# A minibinder on the sheet and loops of a DUF4265 protein

The surface this binder covers is a patch of β-sheet bordered by loops, with several aromatic side chains among its polar ones. It belongs to a DUF4265 domain-containing protein from Actinomycetes. Every structure and every effect on binding described here comes from a computer model's assessment of the interface, not from experiment.

Target sequence: MLNVTDIPAAEHPHSFPELTITRCCFSPAQSPFFTYGICYLDVVTIDSAHLVASVVQKSGHRTLRVALVADHQDRNQLHELLHGKVVEAALPHEWLQSTYLSVDLPPGTDPATLREALKAPAQAGALHWEIDS

Starting binder, 87 residues: DLYRKLKKFRAYLLSIKLIGRSKVAAIALASIIEKLYKEIRKQVSPEDREFLDRLYNAAMKVLKEAANGKPNKKDFAEFMEILAKLQ

In silico complex, binder last:
Amino acid sequence: MLNVTDIPAAEHPHSFPELTITRCCFSPAQSPFFTYGICYLDVVTIDSAHLVASVVQKSGHRTLRVALVADHQDRNQLHELLHGKVVEAALPHEWLQSTYLSVDLPPGTDPATLREALKAPAQAGALHWEIDS
Amino acid sequence: DLYRKLKKFRAYLLSIKLIGRSKVAAIALASIIEKLYKEIRKQVSPEDREFLDRLYNAAMKVLKEAANGKPNKKDFAEFMEILAKLQ
Repeated sequence: MLNVTDIPAAEHPHSFPELTITRCCFSPAQSPFFTYGICYLDVVTIDSAHLVASVVQKSGHRTLRVALVADHQDRNQLHELLHGKVVEAALPHEWLQSTYLSVDLPPGTDPATLREALKAPAQAGALHWEIDS
Repeated sequence: DLYRKLKKFRAYLLSIKLIGRSKVAAIALASIIEKLYKEIRKQVSPEDREFLDRLYNAAMKVLKEAANGKPNKKDFAEFMEILAKLQ
């Protein structure tokens, strides 16, 4: 089974006439940074090139993504603040290059503390964030 | 080393086709790709810089359009055509 984070880099030439149905299994530390519309444990079909072809059933997980804009001390302070909030909330997450955060939100999770911490920096243009379902 | 940087560069460029409507992923990719492009550009021959610049500019055009919520299919197709020549 392919990890979604490996799908773009791990093409296989297997040719079966039927699509494979599987669950999307991100590790808690490797939520998808760049694949829009697929969340942890979604039931998906995988085509013969081992790429996700469709989402059969939504798991109820969501993904919170945060891209930091600031390079210097503001970026480092925001990284430390957001990291602290995610760890306190015990949410599965991963950082890419310390500037791009992906957080898994299990079904029914309200990321209120994170959303509150993101408001002012987002209004100031220091970061951008979204929740993908 | 340059080989490892080129492999990462290609992987990030390929991710552009996966971001869909995500403005945040477009912004994050643009930043990552710009940083890596600048590092690679210093290490490649002048002949290779022309292709690298052409590829980078096409990618950034697509990413800026996605970040602004205004994707352009023609620009995306041009980017993918140029990307296919990277080896």

Binder helices 1 and 2 meet around the target's Phe34, which touches binder Tyr12, Ser15, Ile19, Ala25 and Leu29. The turn between them lies against target Tyr36, and helix 2 runs across the sheet. Each step swaps one or two binder residues in the incumbent, the best design so far, and is judged against it.

## The turn and helix 2

We begin with Ser22Thr/Ile32Met, whose predicted effect is strongly negative. In the incumbent, Ser22 sits in the turn, touching target Tyr36 and hydrogen bonding to Glu130, while Ile32 in helix 2 rests on target Leu96 and Gln97. The variant cannot be placed reliably, and either swap could be responsible.

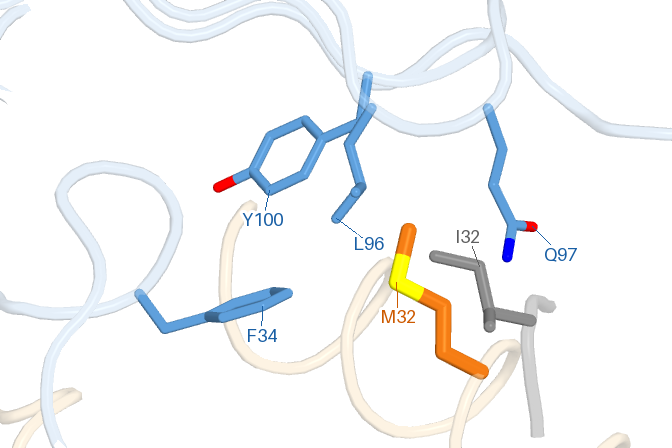
Ile32Met near target Phe34, Leu96, Gln97 and Tyr100, with the old side chain gray, the new one orange and target residues blue. The close-ups each come from a single predicted structure, whose polar contacts are dashed; only those that persist from model to model count as bonds in the text.

For Leu18Trp/Ser22Arg, the predicted effect is negative. The binder shifts: Trp18, in helix 1, touches target Ala29 but lacks Leu18's backbone hydrogen bond to Tyr36. Arg22 stays on target Tyr36 without bonding to Glu130, despite their opposite charges. Binder Ile19 and Arg21 lose their contacts, and new ones from Tyr12 and Lys23 apparently do not compensate.

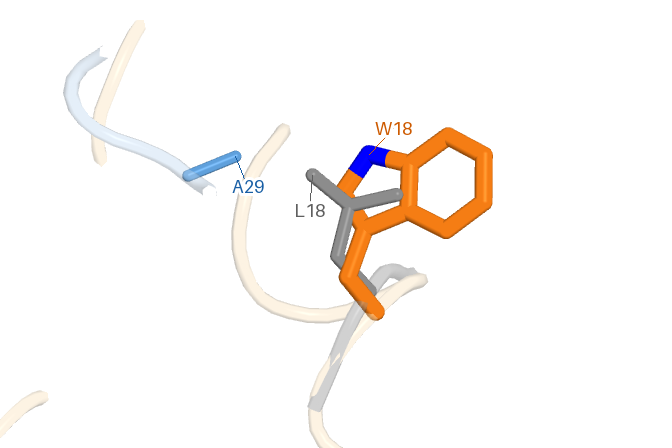
Leu18Trp beside target Ala29, with the old binder laid onto the new pose.

Lys23His/Ala28Leu, both in helix 2, has a large negative predicted effect. Lys23 only grazes target Glu130, whereas Ala28 lies against target Tyr100. No dependable binding arrangement emerges. Leucine may be too bulky for a methyl group's place, though losing the lysine's charge could also matter.

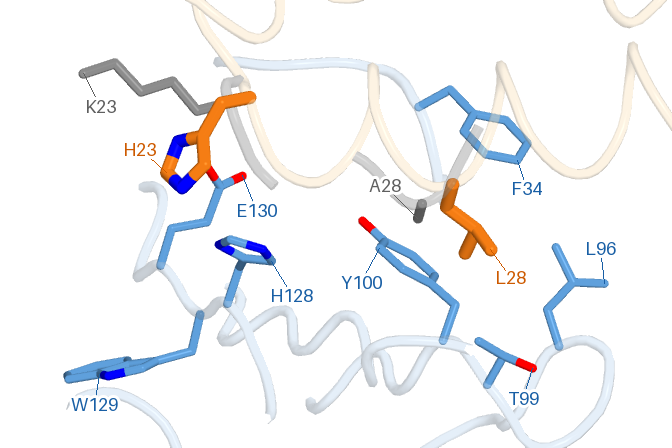
Lys23His/Ala28Leu with target Phe34, Tyr100, His128 and Glu130.

## Around the target's Phe34 loop

With Leu29Val, the predicted effect is sharply negative. Binder Leu29 reaches from helix 2 to target Phe34, and with valine the complex becomes uncertain. Valine is shorter and less comfortable in a helix, so hydrophobicity alone seems insufficient.

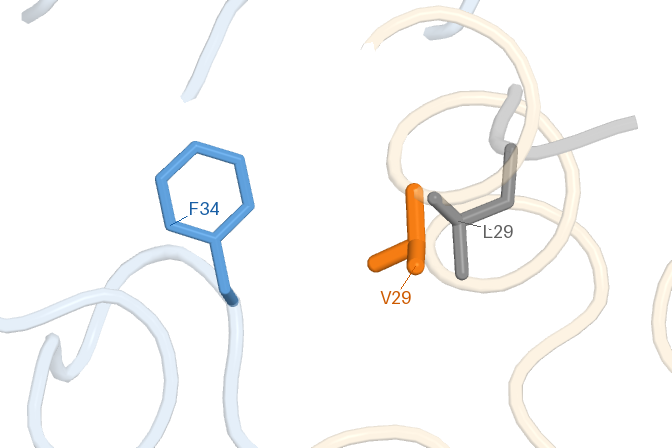
Leu29Val beside target Phe34.

Tyr12Val also gives a strongly negative predicted effect. The tyrosine meets target Phe34 from helix 1, but valine makes no consistent contact with the target. It probably cannot span the gap that the ring fills.

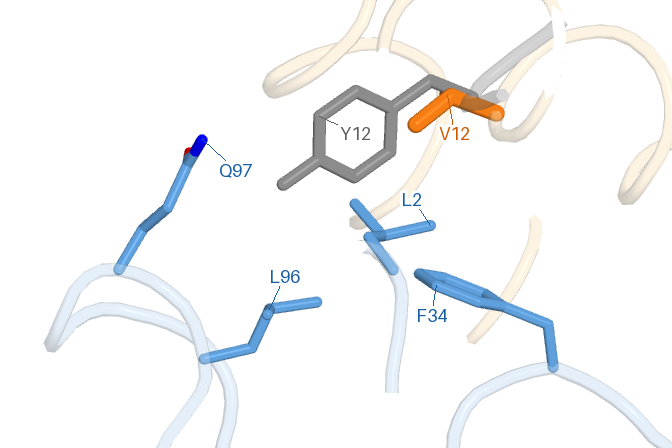
Tyr12Val with target Leu2, Phe34, Leu96 and Gln97.

The predicted effect of Leu18Ile is negative. Ile18 keeps the backbone bond to target Tyr36 and adds a contact with Leu2, but neighbouring binder Ile19 loses its backbone bond to target Phe34. Branching next to the main chain may disturb this end of helix 1.

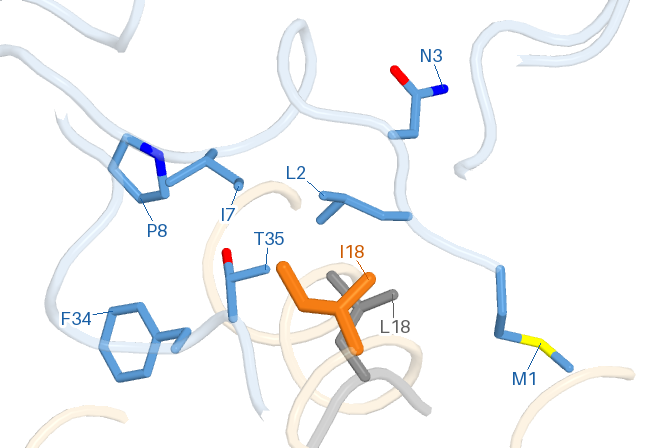
Leu18Ile near target Leu2, Phe34 and Thr35.

Ser15Thr adds just a methyl group, and its predicted effect is negative. Ser15 touches target Phe34 from helix 1; threonine fails to hold that contact, and binder Ile19 again loses its backbone bond. The fit here appears to be close.

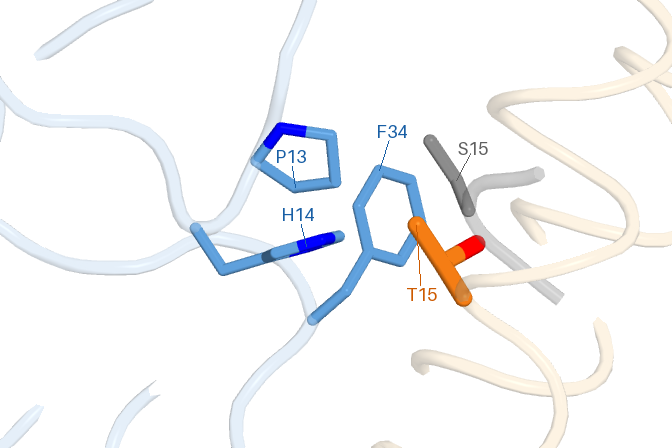
Ser15Thr with target Pro13, His14 and Phe34.

Next comes Leu29Lys, with a strongly negative predicted effect. A charged side chain replaces the leucine against target Phe34, and the model finds no convincing placement. Together with the valine result, this suggests a need for both leucine's shape and its nonpolar character.

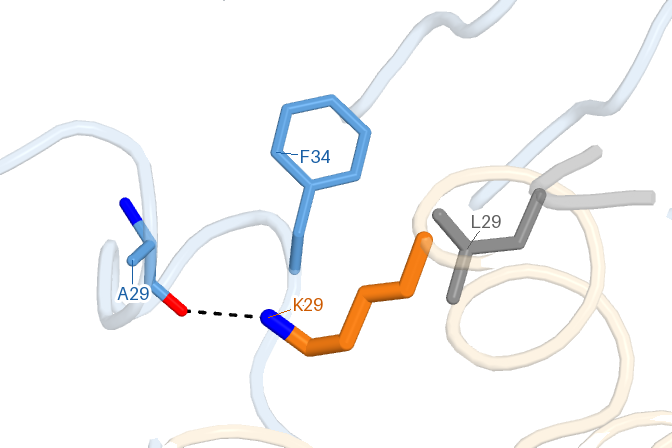
Leu29Lys with target Ala29 and Phe34.

## Against the target's Tyr36 and the sheet

Ser22Ile has a large negative predicted effect. Isoleucine cannot make serine's hydrogen bond to target Glu130, and the binder's position becomes uncertain. A hydrocarbon probably makes a poor neighbour for that carboxylate.

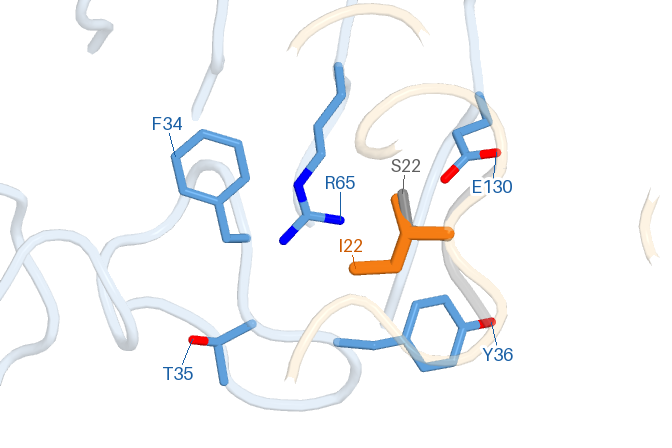
Ser22Ile near target Tyr36, Arg65 and Glu130.

For Ala28Pro, the predicted effect is negative. Proline still touches target Tyr100, but the binder moves, bringing its Lys7, Tyr12 and Ile32 against target Val4, Pro28 and Phe34, respectively. These additions do not explain the decline; proline, lacking a backbone NH, may distort helix 2.

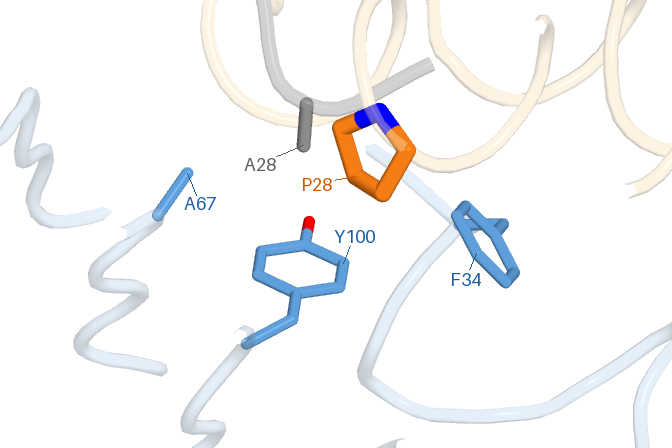
Ala28Pro with target Phe34, Ala67 and Tyr100.

Arg21Lys/Val24Leu looks conservative, and the predicted effect is heavily negative. Arg21 in the turn leans on target Tyr36, while Val24, early in helix 2, nestles among target Arg65, His128, Trp129 and Glu130. The variant has no trustworthy placement. Leucine may overfill that site, but the lysine cannot be excluded as a cause.

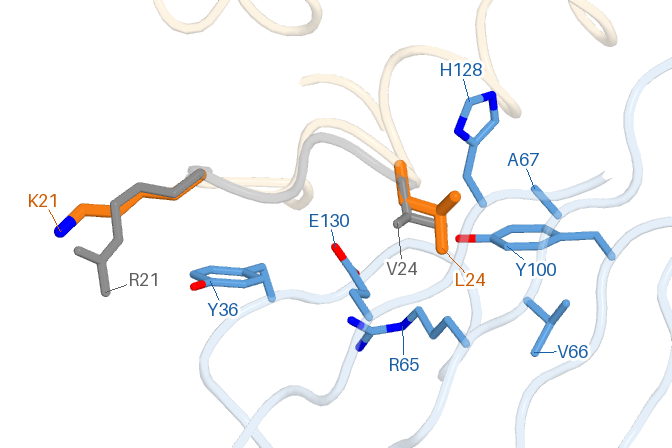
Arg21Lys/Val24Leu with target Tyr36, Arg65, His128 and Glu130.

With Ser22Phe, the predicted effect is again strongly negative. The bond to target Glu130 is impossible, and no reliable complex forms in the model. Since threonine and arginine also fare poorly, albeit alongside other swaps, the turn may need a side chain that is small, unbranched and able to hydrogen bond.

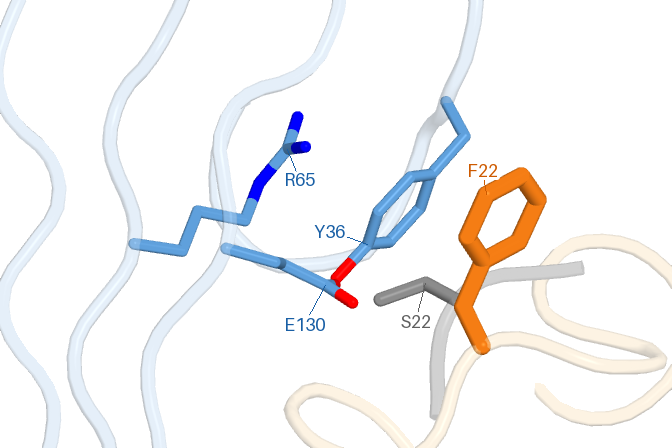
Ser22Phe with target Tyr36, Arg65 and Glu130.

The pair Leu18Ile/Ile32Met has a large negative predicted effect. Leu18's bond to target Tyr36 and Ile32's contacts with target Leu96 and Gln97 give way to an unresolved arrangement. Leu18Ile alone is less damaging, which implicates Met32, at least in this combination.

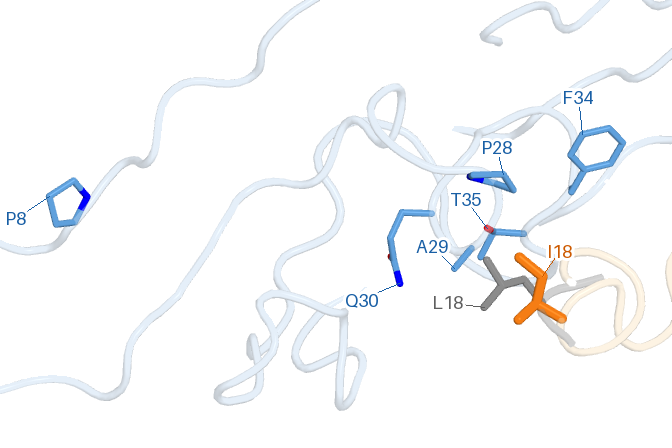
Leu18Ile near target Ala29, Gln30, Phe34 and Thr35.

For Leu18His/Ala25Met, the predicted effect is positive, and this becomes the incumbent. His18 keeps the backbone bond to target Tyr36 and adds contacts with Gln30 and Thr35, polar neighbours that should suit an imidazole. In helix 2, Ala25 touches only target Phe34, whereas flexible Met25 also reaches Thr35, Tyr36 and Arg65, plausibly filling spare room. Binder Ile32 gains target Phe34, while Ile19's backbone bond and Arg21's contact disappear, so neither seems indispensable. The two swaps' contributions cannot be separated.

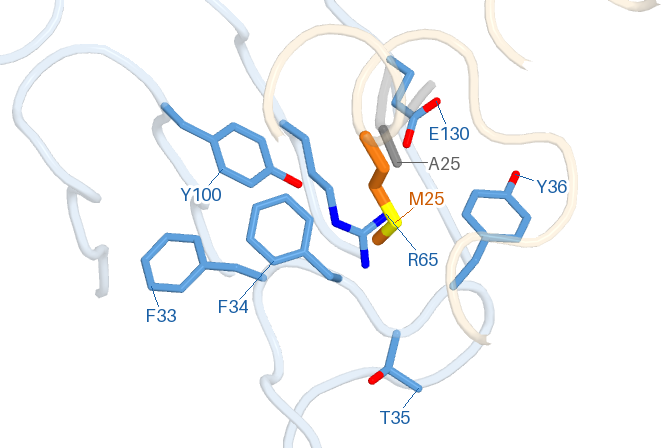
Ala25Met among target Phe34, Thr35, Tyr36 and Arg65.

## Along helix 2 and beyond

On this background, Val24Met/Lys35Asn has a strongly negative predicted effect. Met24 trades target Val66 for Tyr100. Lys35 only brushes target Gln97, but Asn35 hydrogen bonds to that residue's backbone and to Arg75. The binder shifts, giving its Ile27 and Ser31 new partners while Ser15 leaves target Phe34 and His18 leaves Gln30 and Thr35. Gains along helix 2 seem to come at the expense of helix 1.

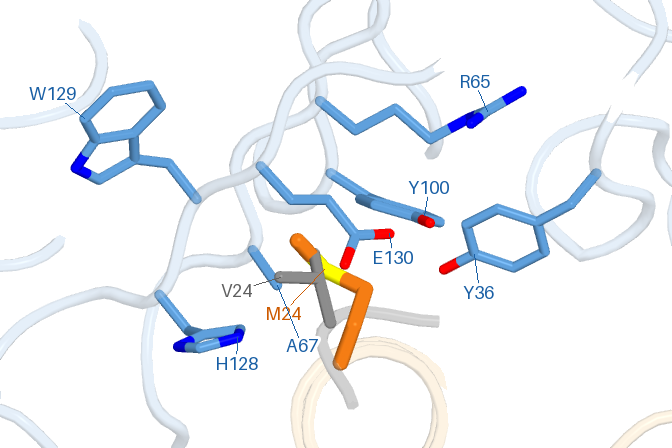
Val24Met with target Arg65, Ala67, Tyr100, His128, Trp129 and Glu130.

The predicted effect of Ser31Gln is positive, and it too is carried forward. Ser31 scarcely reaches target Ala70 from helix 2. Glutamine rests against that residue and hydrogen bonds to the backbone of target Leu68 and Ala70. Its length probably lets the amide meet main-chain groups at the strand's end without moving the helix.

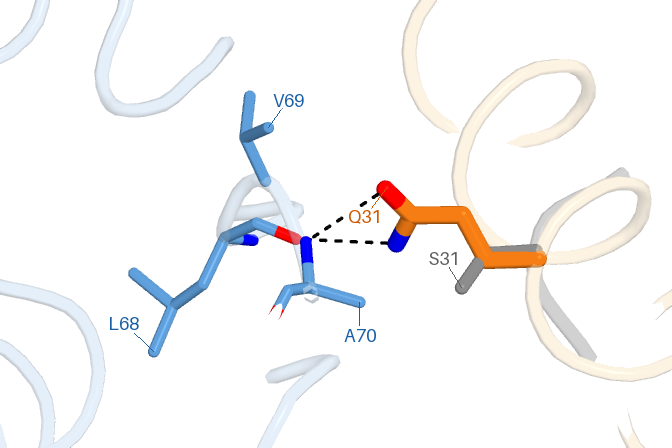
Ser31Gln beside target Leu68, Val69 and Ala70.

Ile33Val/Asp48Asn has an essentially neutral predicted effect, so the incumbent stays. Neither position, in helices 2 and 3 respectively, holds a contact with the target before or after, which fits the lack of change.

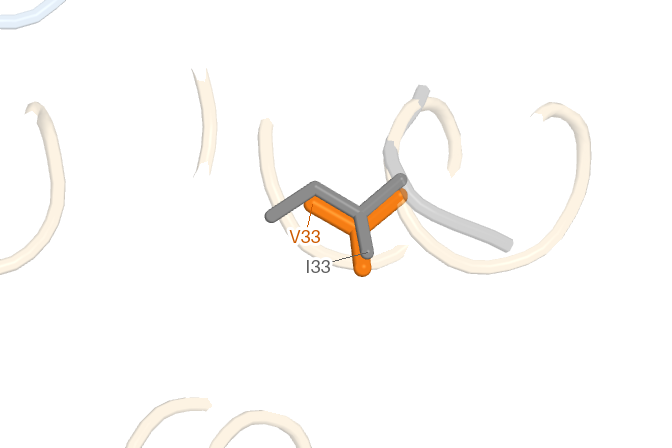
Ile33Val, with no target residue near enough to be drawn.

## What this surface asks of a binder

The best design overall carries Leu18His/Ala25Met/Ser31Gln. Its predicted effect relative to the start is strongly positive, and its interface is modelled with confidence.

Final binder: DLYRKLKKFRAYLLSIKHIGRSKVMAIALAQIIEKLYKEIRKQVSPEDREFLDRLYNAAMKVLKEAANGKPNKKDFAEFMEILAKLQ

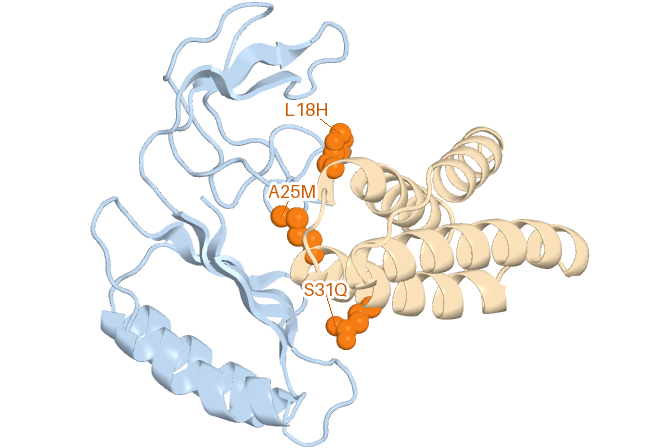
The final complex, target pale blue and binder pale orange, with side chains that differ from the start as orange spheres.

The predictions favor a close enclosure of target Phe34: an aromatic ring at binder position 12, a small serine at 15, leucine at 29, and nonpolar Ile19 and Ile32 alongside. They favor His18 and Met25 as a pair, extending contact along that target loop while keeping the backbone bond to Tyr36.

On the sheet, they favor small Ser22 bonding to target Glu130, compact Val24 and Ala28, and a long polar Gln31 reaching the target backbone. The preference for Val24 is less certain, since it is never swapped alone.

The swaps to avoid are those that shorten or charge the side chains around target Phe34, put β-branching at binder positions 15 or 18, place bulky hydrophobic groups at 22, or introduce proline at 28. Added contacts are also a poor guide by themselves: whenever they come with a shift of the whole binder here, the predicted effect is negative.